# Fitting a minibinder to a GIY-YIG domain

Much of this site is nonpolar: aromatic and aliphatic side chains spread over strands, helices and the start of the chain, with charged groups around them. A binder has to cover that uneven surface while accommodating its polar rim and an available strand edge. The target was a GIY-YIG domain-containing protein from Fundicoccus ignavus, and the binder was a 73-residue miniprotein. All structures and binding effects described here were inferred by computation, and none was observed experimentally.

Target sequence: MLENSPAVYGVFYKGDKPKFLEVGTGGHFKGKNPNVAIELLEEKWVYGVQEIYIGKATDLRSRLSTYIRFGNTKAVGHWGGRYIWQIADRENLVFAWKYIEEQDPRQVEAKLLQEFKQRHGKYPFANINA

Starting binder: MALAEALRRFEGSEEELREMLEKVKRILERHPDSEAAKAVIEHLEEMLREGVTPMFFTYSQLKALEEVLEEEE

Here is the predicted structure of the unmutated complex.
Amino acid sequence: MLENSPAVYGVFYKGDKPKFLEVGTGGHFKGKNPNVAIELLEEKWVYGVQEIYIGKATDLRSRLSTYIRFGNTKAVGHWGGRYIWQIADRENLVFAWKYIEEQDPRQVEAKLLQEFKQRHGKYPFANINA
Amino acid sequence: MALAEALRRFEGSEEELREMLEKVKRILERHPDSEAAKAVIEHLEEMLREGVTPMFFTYSQLKALEEVLEEEE
């Protein structure tokens, strides 16, 4: 079962490059349009990798539920992964997580992001603070 | 090939898979017509048969898991 426990999680894409939608299914949170120009998404895409988003949660069950609801047009708070929902073939998305017991999930997430940037020269596709 | 390598950064344990499988089986006993619970069970059993330890779900499988969790509540 998904647990109300601290974790890091990843979103992966099974393919080389998806088709992007001009208008995806991400919710309008606080009245803000989640969609961005396809040109920006194409510039953010990292070729040759499967990881497209790395995140953390203090409560994994709640975070993943919010993530699915945001991607299904609900006006809930999951702004940080919004690029995912402009991907046309969502059936090629894969989600995975790892519970964190002895470390701060923020530090684990930061380490994963820094290692990714060292390997590929930029942050994952949907990690906006690149 | 590349997906399997990427998933290893999110490696879990066989115990976690078995615990989740047992919980979903108990939900199916209470809701024997739940197609979502059946789909999650099939996925978890396949992971155990293949010796796959990263706990991962496709988009449709994650939606099924969310539905199962709502049935528990």
């Amino acid at each position: 079962m998904l647990e109300n426990s601290p974790a890091v999680y990843g979103v992966f894409y099974k393919g080389d490059k998806p088709k992007f939608l001009e208008v995806g299914t991400g919710g309008h949170f606080k009245g803000k349009n989640p969609n961005v120009a396809i040109e920006l998404l194409e510039e953010k895409w990292v070729y040759g990798v499967q990881e497209i988003y790395i995140g953390k949660a203090t409560d994994l069950r709640s975070r993943l539920s919010t993530y699915i609801r945001f991607g299904n047009t609900k006006a809930v708070g999951h702004w940080g992964g919004r690029y995912i929902w402009q991907i046309a073939d969502r059936e090629n998305l894969v989600f995975a997580w790892k519970y964190i017991e002895e470390q701060d999930p923020r530090q684990v997430e930061a380490k994963l992001l820094q290692e990714f940037k060292q390997r590929h020269g930029k942050y994952p596709f949907a990690n906006i603070n690149a | 090939m590349a997906l399997a390598e990427a998933l290893r950064r999110f490696e879990g344990s066989e115990e976690e898979l078995r615990e989740m499988l047992e919980k979903v089986k108990r939900i199916l006993e209470r809701h024997p017509d739940s197609e979502a619970a059946k789909a999650v069970i099939e996925h978890l059993e396949e992971m155990l048969r293949e010796g796959v330890t990263p706990m991962f779900f496709t988009y449709s499988q994650l939606k099924a898991l969310e539905e199962v969790l709502e049935e528990e509540e």

In the starting model, the binder's first helix and the loop after it lay against target F12 and the neighboring strands. Its second helix met the target's N-terminus, the loop carrying F57 paired with the backbone of target F95, and its fourth helix lay near target S65 and I68. Each variant was built on the current lead and compared with it.

## The fourth helix and the target's helical face

With E66F in the binder, predicted binding went up. E66 had touched target S65 and hydrogen-bonded to it. The phenylalanine gave up that bond but kept the contact and also reached target L2 and L64, suggesting that covering these leucines was worth more than the polar interaction. This variant became the current lead.

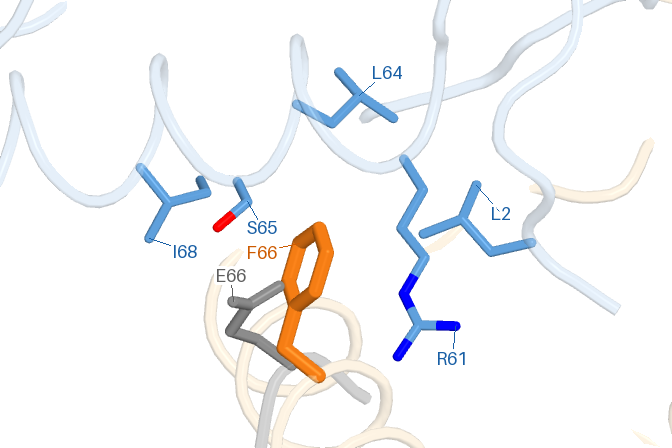
E66F beside target L2, R61, L64, S65 and I68, with the old side chain gray, the new one orange and target residues blue. These views use one predicted model apiece and draw its polar contacts as dashes; a bond that most other predictions lack is treated as absent in the text.

## The first helix, its loop and the target's N-terminus

According to the prediction, the A6E, F10A variant bound worse than the current lead. Binder F10 had nestled among target V8, Y9, G10, F12, A96, W97 and L112, whereas alanine touched only K98. E6 traded alanine's contacts with target F12, Q50 and E51 for a salt bridge to K98. Losing the enclosed ring was the likelier cost, though the two replacements were not separated. Neither was kept.

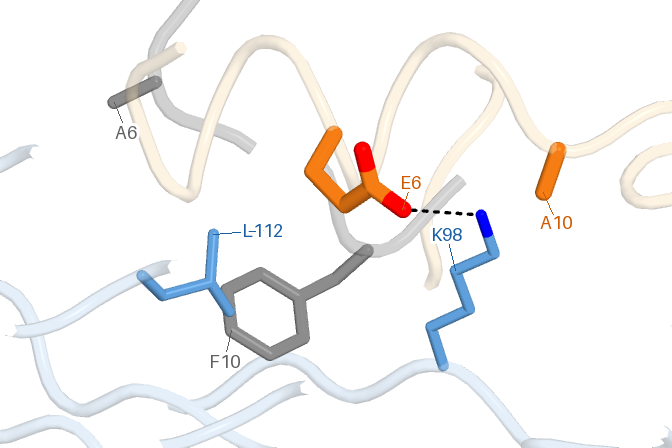
F10A and A6E near target K98 and L112, with the old binder laid onto the new pose.

Introducing F10N and L65M gave looser modelled binding, and the lead stood. The small, polar asparagine held no lasting contact with the target, and the binder shifted its pose. M65 kept target L2 and added M1. The result again pointed to F10 as a probable anchor.

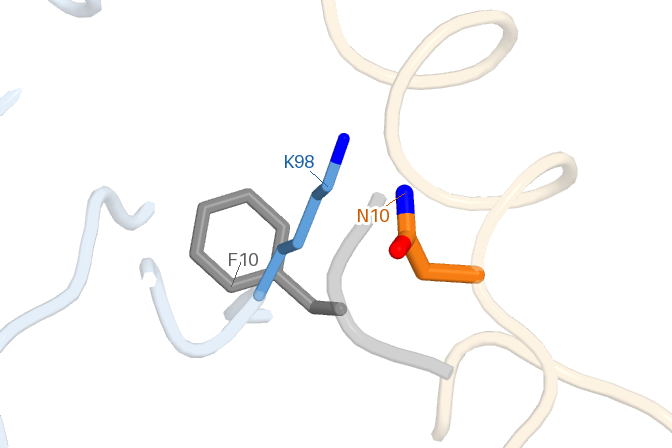
F10N near target K98, with the old binder laid onto the new pose.

With R9P and L69I, predicted binding rose, and both were carried forward. Binder R9 had formed a salt bridge with target E51 but also sat near the positive R119. Proline removed both interactions and kept a contact with target L112. I69 touched target M1, L2 and R61, as leucine had. Relief of repulsion or a stiffer loop may have helped, but neither replacement could be credited alone.

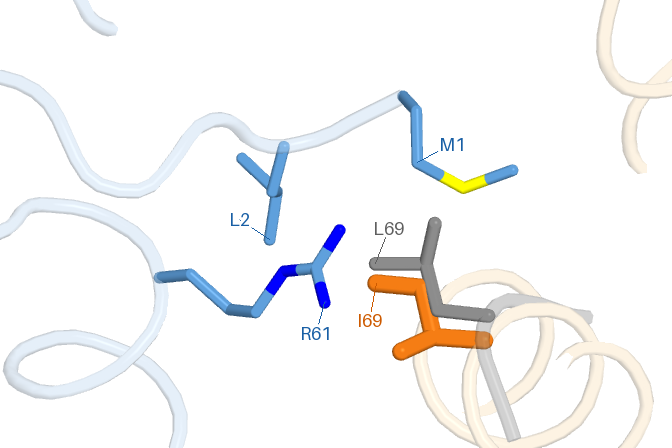
L69I beside target M1, L2 and R61.

The L3E variant was predicted to bind worse than the current lead and was dropped. Binder L3 had rested against target F12, K14 and Q50, and glutamate retained only Q50. No salt bridge to K14 appeared, so the position seemed to need a nonpolar side chain over the aromatic ring and the lysine's carbon chain.

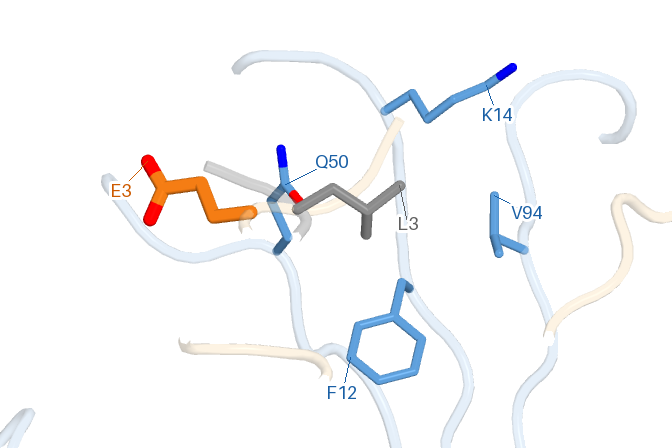
L3E beside target F12, K14, Q50 and V94.

## The second helix, the strand edge and their neighbors

Introducing V24A and F56Y tightened the computed binding, making this the current lead. Binder V24 had made no consistent target contact, and alanine just brushed target M1. Y56 stayed on target V94 but left A96, while binder Y59 lost its hydrogen bond to target R90. These contacts did not explain the gain.

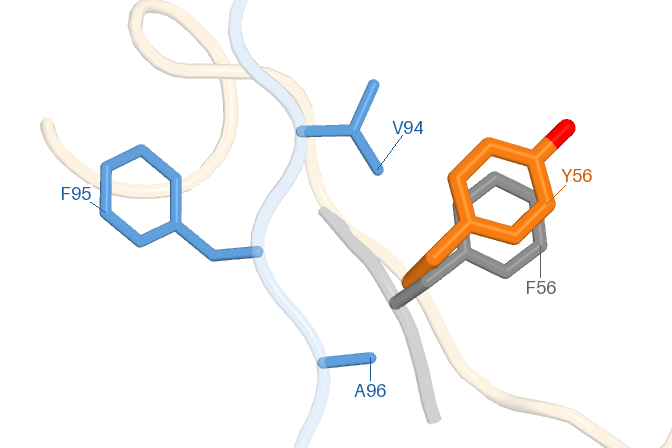
F56Y beside target V94, F95 and A96.

With M20K and F66R, predicted binding fell sharply, and the pair was discarded. The model could not place the binder with confidence, so there were no new contacts to interpret. Binder M20 had covered target M1, and F66 had covered L2, L64 and S65. Putting positive charges on both largely nonpolar patches, one of them near target R61, was a plausible cause.

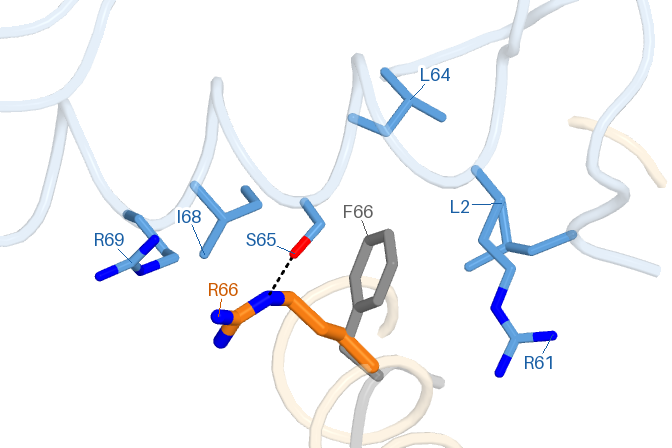
F66R with target L2, R61, L64, S65, I68 and R69.

According to the prediction, the A6E, M20A, F57L variant bound less well than the current lead, which was retained. E6 hydrogen-bonded to the backbone of target Q50 and E51, A20 still touched target M1, and L57 preserved both the backbone bond to F95 and the contact with W97. However, binder L62, L65 and I69 lost target W97, L2 and M1, respectively. The new polar bonds apparently did not offset this thinner packing.

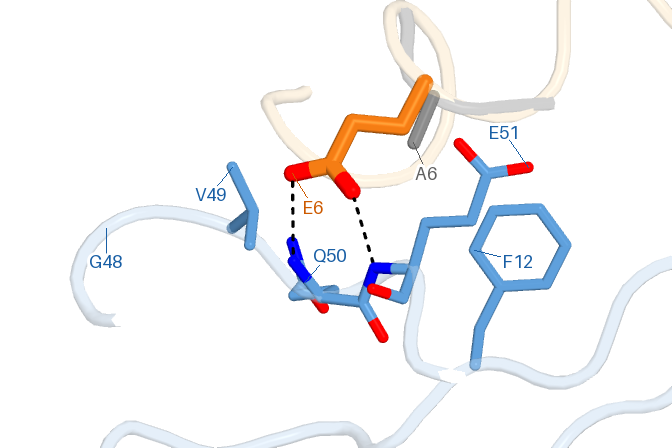
A6E beside target F12, G48, V49, Q50 and E51.

Introducing M20N and M55L loosened the modelled binding, and this variant was set aside. N20 touched target M1 and hydrogen-bonded to its backbone, but binder K23 and I69 both lost that residue. L55 only grazed target F95, A96 and W97, where methionine had rested on W97. Either change could have been responsible.

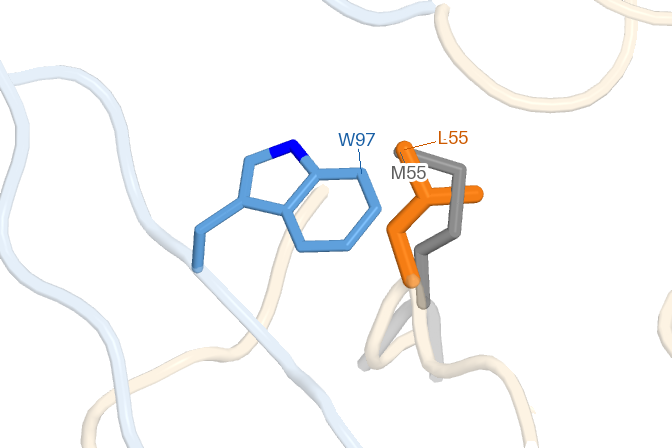
M55L beside target W97.

With L7M and M20N, predicted binding again went down, leaving the lead unchanged. M7 lay on target F12 just as leucine had. N20 repeated its backbone hydrogen bond, and binder K23 and I69 again lost target M1. The recurrence suggested that asparagine disturbed the packing around that methionine.

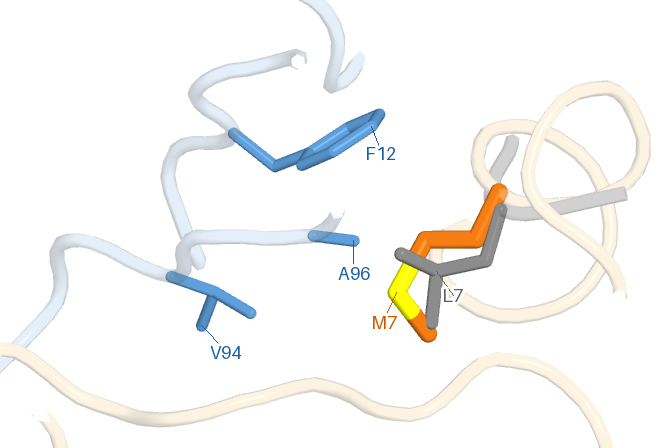
L7M beside target F12, V94 and A96.

## Around target F12 and the helical face

The A6E, L7H variant was predicted to bind worse than the current lead and was not kept. H7 remained on target F12, but E6 gave up F12, Q50 and E51 for a glancing contact with V49. Binder L3, K23 and M55 also lost contacts. A glutamate may have been awkward so close to target E51, although the more polar histidine could have contributed.

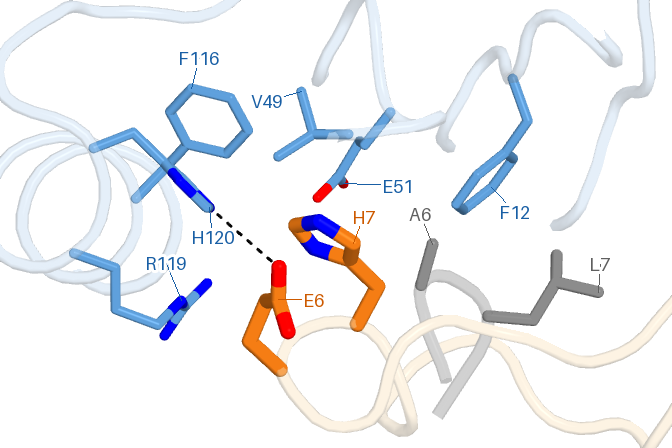
A6E and L7H near target F12, V49, E51, F116, R119 and H120, with the old binder laid onto the new pose.

Introducing L62W and F66W gave far looser computed binding, and both were rejected. Binder L62 had fitted against target I68, F95 and W97. Tryptophan kept I68 but left the two aromatics for L2 and L64, the leucines that F66 had covered, while W66 held only S65. Two bulky rings on successive helical turns probably overfilled the space.

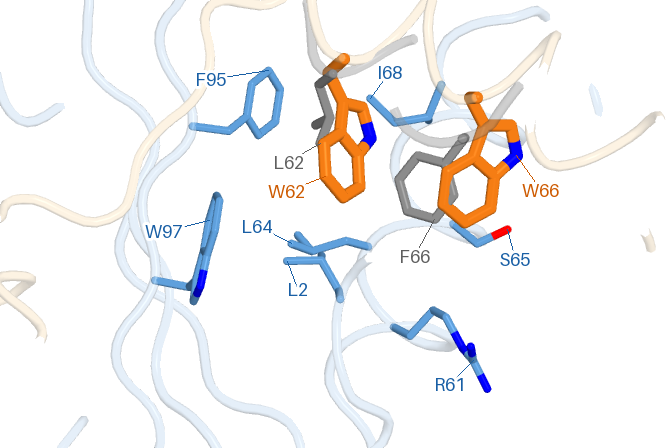
L62W and F66W among target L2, R61, L64, S65, I68, F95 and W97.

With P9D, E16V and F66Y, predicted binding declined, so the lead stayed. Y66 kept phenylalanine's contacts, added target R61 and I68, and hydrogen-bonded to the backbone of R61 and S65. D9 still touched target L112 but brought a negative charge near E115, and V16 lost the glutamate's contact with target Y99. Binder E11 also lost its backbone bond to target K98. These costs may have masked any benefit from tyrosine.

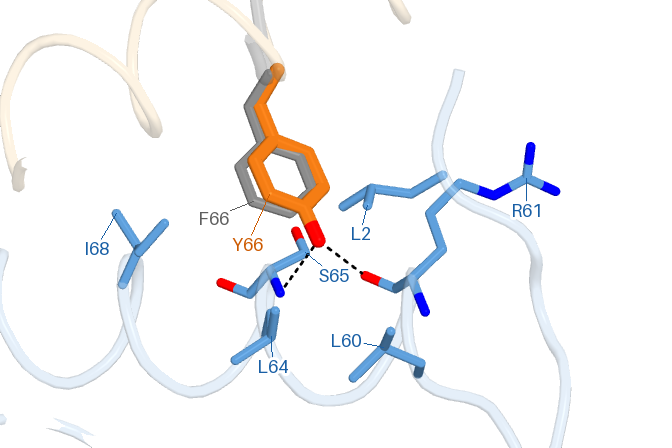
F66Y beside target L2, L60, R61, L64, S65 and I68.

## Around target W97 and the chain termini

According to the prediction, the E11L, M55I variant bound about as well as the current lead, which it did not displace. L11 kept the hydrogen bond to target K98, as expected for a bond made through the backbone. I55 made only faint contact with target F95, A96 and W97, suggesting that methionine's firmer contact with W97 was dispensable.

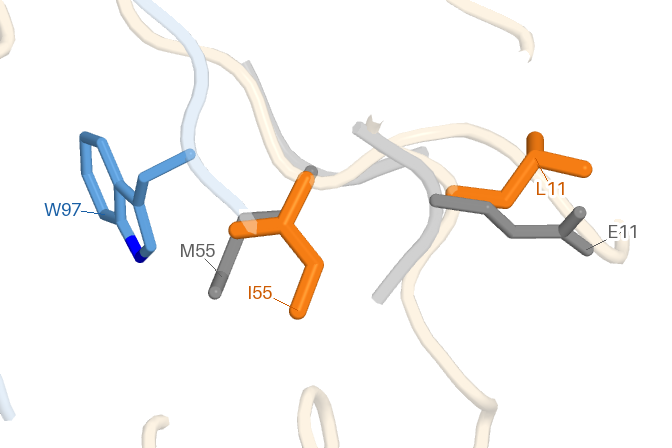
M55I and E11L, with target W97.

Introducing E11R and L65I greatly weakened the modelled binding, and neither was kept. R11 preserved the backbone bond to target K98. I65 retained target M1 but lost L2, as did binder I69. Isoleucine's branch close to the backbone may have spoiled the fit around L2, though arginine beside a target lysine could also have been costly.

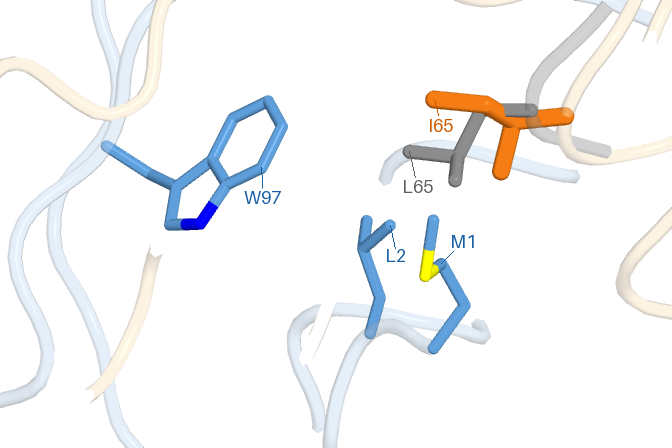
L65I beside target M1, L2 and W97.

With M20W, F57Y and E73W, predicted binding dropped steeply, and the variant was discarded. W20 still touched target M1, and Y57 kept the backbone bond to F95 and the contact with W97. W73 found no stable partner, where glutamate had just reached target R61. The contacts left so large a loss unexplained.

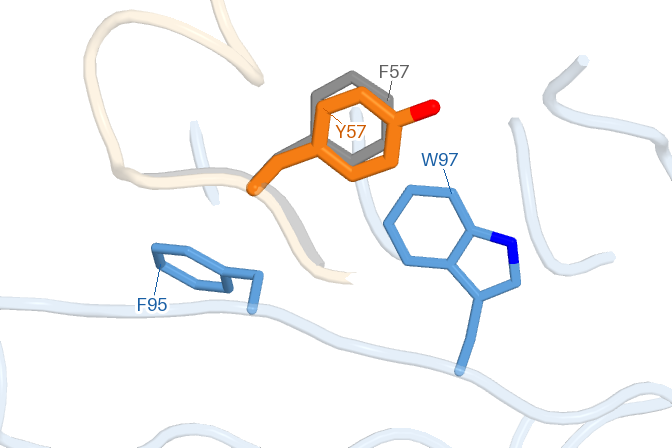
F57Y beside target F95 and W97.

The L7A, F57R variant was predicted to bind far worse than the current lead and was dropped. No reliable binding arrangement emerged. Binder L7 had covered target F12, and F57 had lain against W97 while pairing with the F95 backbone. Shrinking one nonpolar side chain and charging the other may have undermined both regions at once.

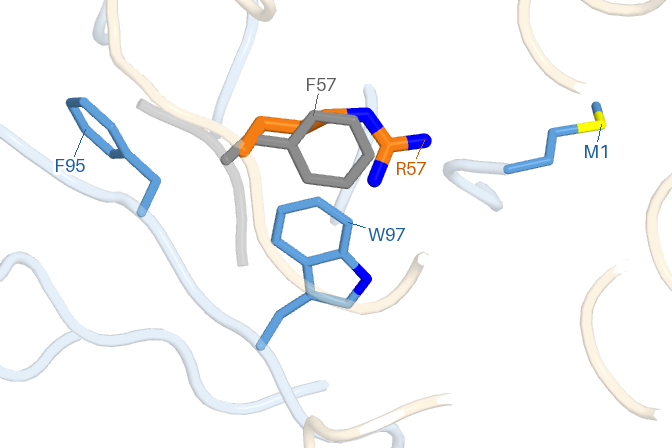
F57R with target M1, F95 and W97.

Introducing M1N, A2K and M55L into the binder gave tighter computed binding, and all three were kept. Binder position 1 made no lasting target contact before or after. K2 settled against target Q50, which alanine had only brushed, and L55 again lightly touched target F95, A96 and W97. The lysine contact was a plausible source of the gain but was not isolated. The acceptance of M55L here further implicated M20N in their earlier joint loss.

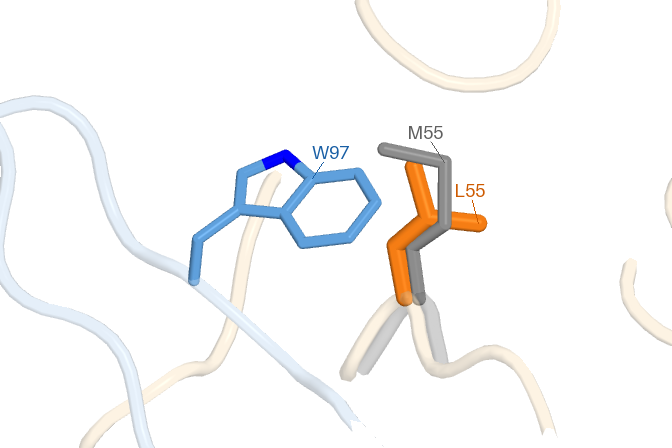
M55L beside target W97.

## What the predictions favored

The best design overall carried M1N, A2K, R9P, V24A, M55L, F56Y, E66F and L69I. It was predicted to bind far better than the starting design, with a confidently modelled interface.

Final binder: NKLAEALRPFEGSEEELREMLEKAKRILERHPDSEAAKAVIEHLEEMLREGVTPLYFTYSQLKALFEVIEEEE

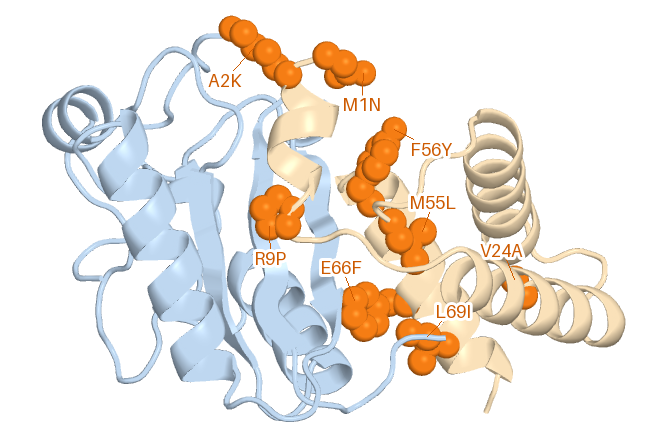
The whole final complex, with the target pale blue, the binder pale orange and side chains that differ from the start as orange spheres.

The predictions favored well-fitted nonpolar side chains across this site. On the strands, that meant phenylalanine at binder position 10, leucines at 3 and 7 over target F12, and F57 against target W97 with its backbone paired to F95. Binder Y59, never varied, spanned target I68, W85, R90 and F95. Toward the target's helix and N-terminus, the preferred set was binder M20, L62, L65, F66 and I69. The clearest single-replacement evidence supported phenylalanine over glutamate at 66 and leucine over glutamate at 3. Binder position 55 appeared to tolerate several aliphatic side chains, while lysine at 2 and proline at 9 suited the rim.

The predictions argued against charges on the nonpolar patches, a small or polar residue at binder position 10, asparagine at 20, and paired tryptophans at 62 and 66. Glutamate at 6 and isoleucine at 65 also appeared only in variants with weaker predicted binding. Most of these cautions came from combined replacements, but they shared a pattern: added hydrogen bonds or salt bridges did not appear to make up for lost nonpolar packing.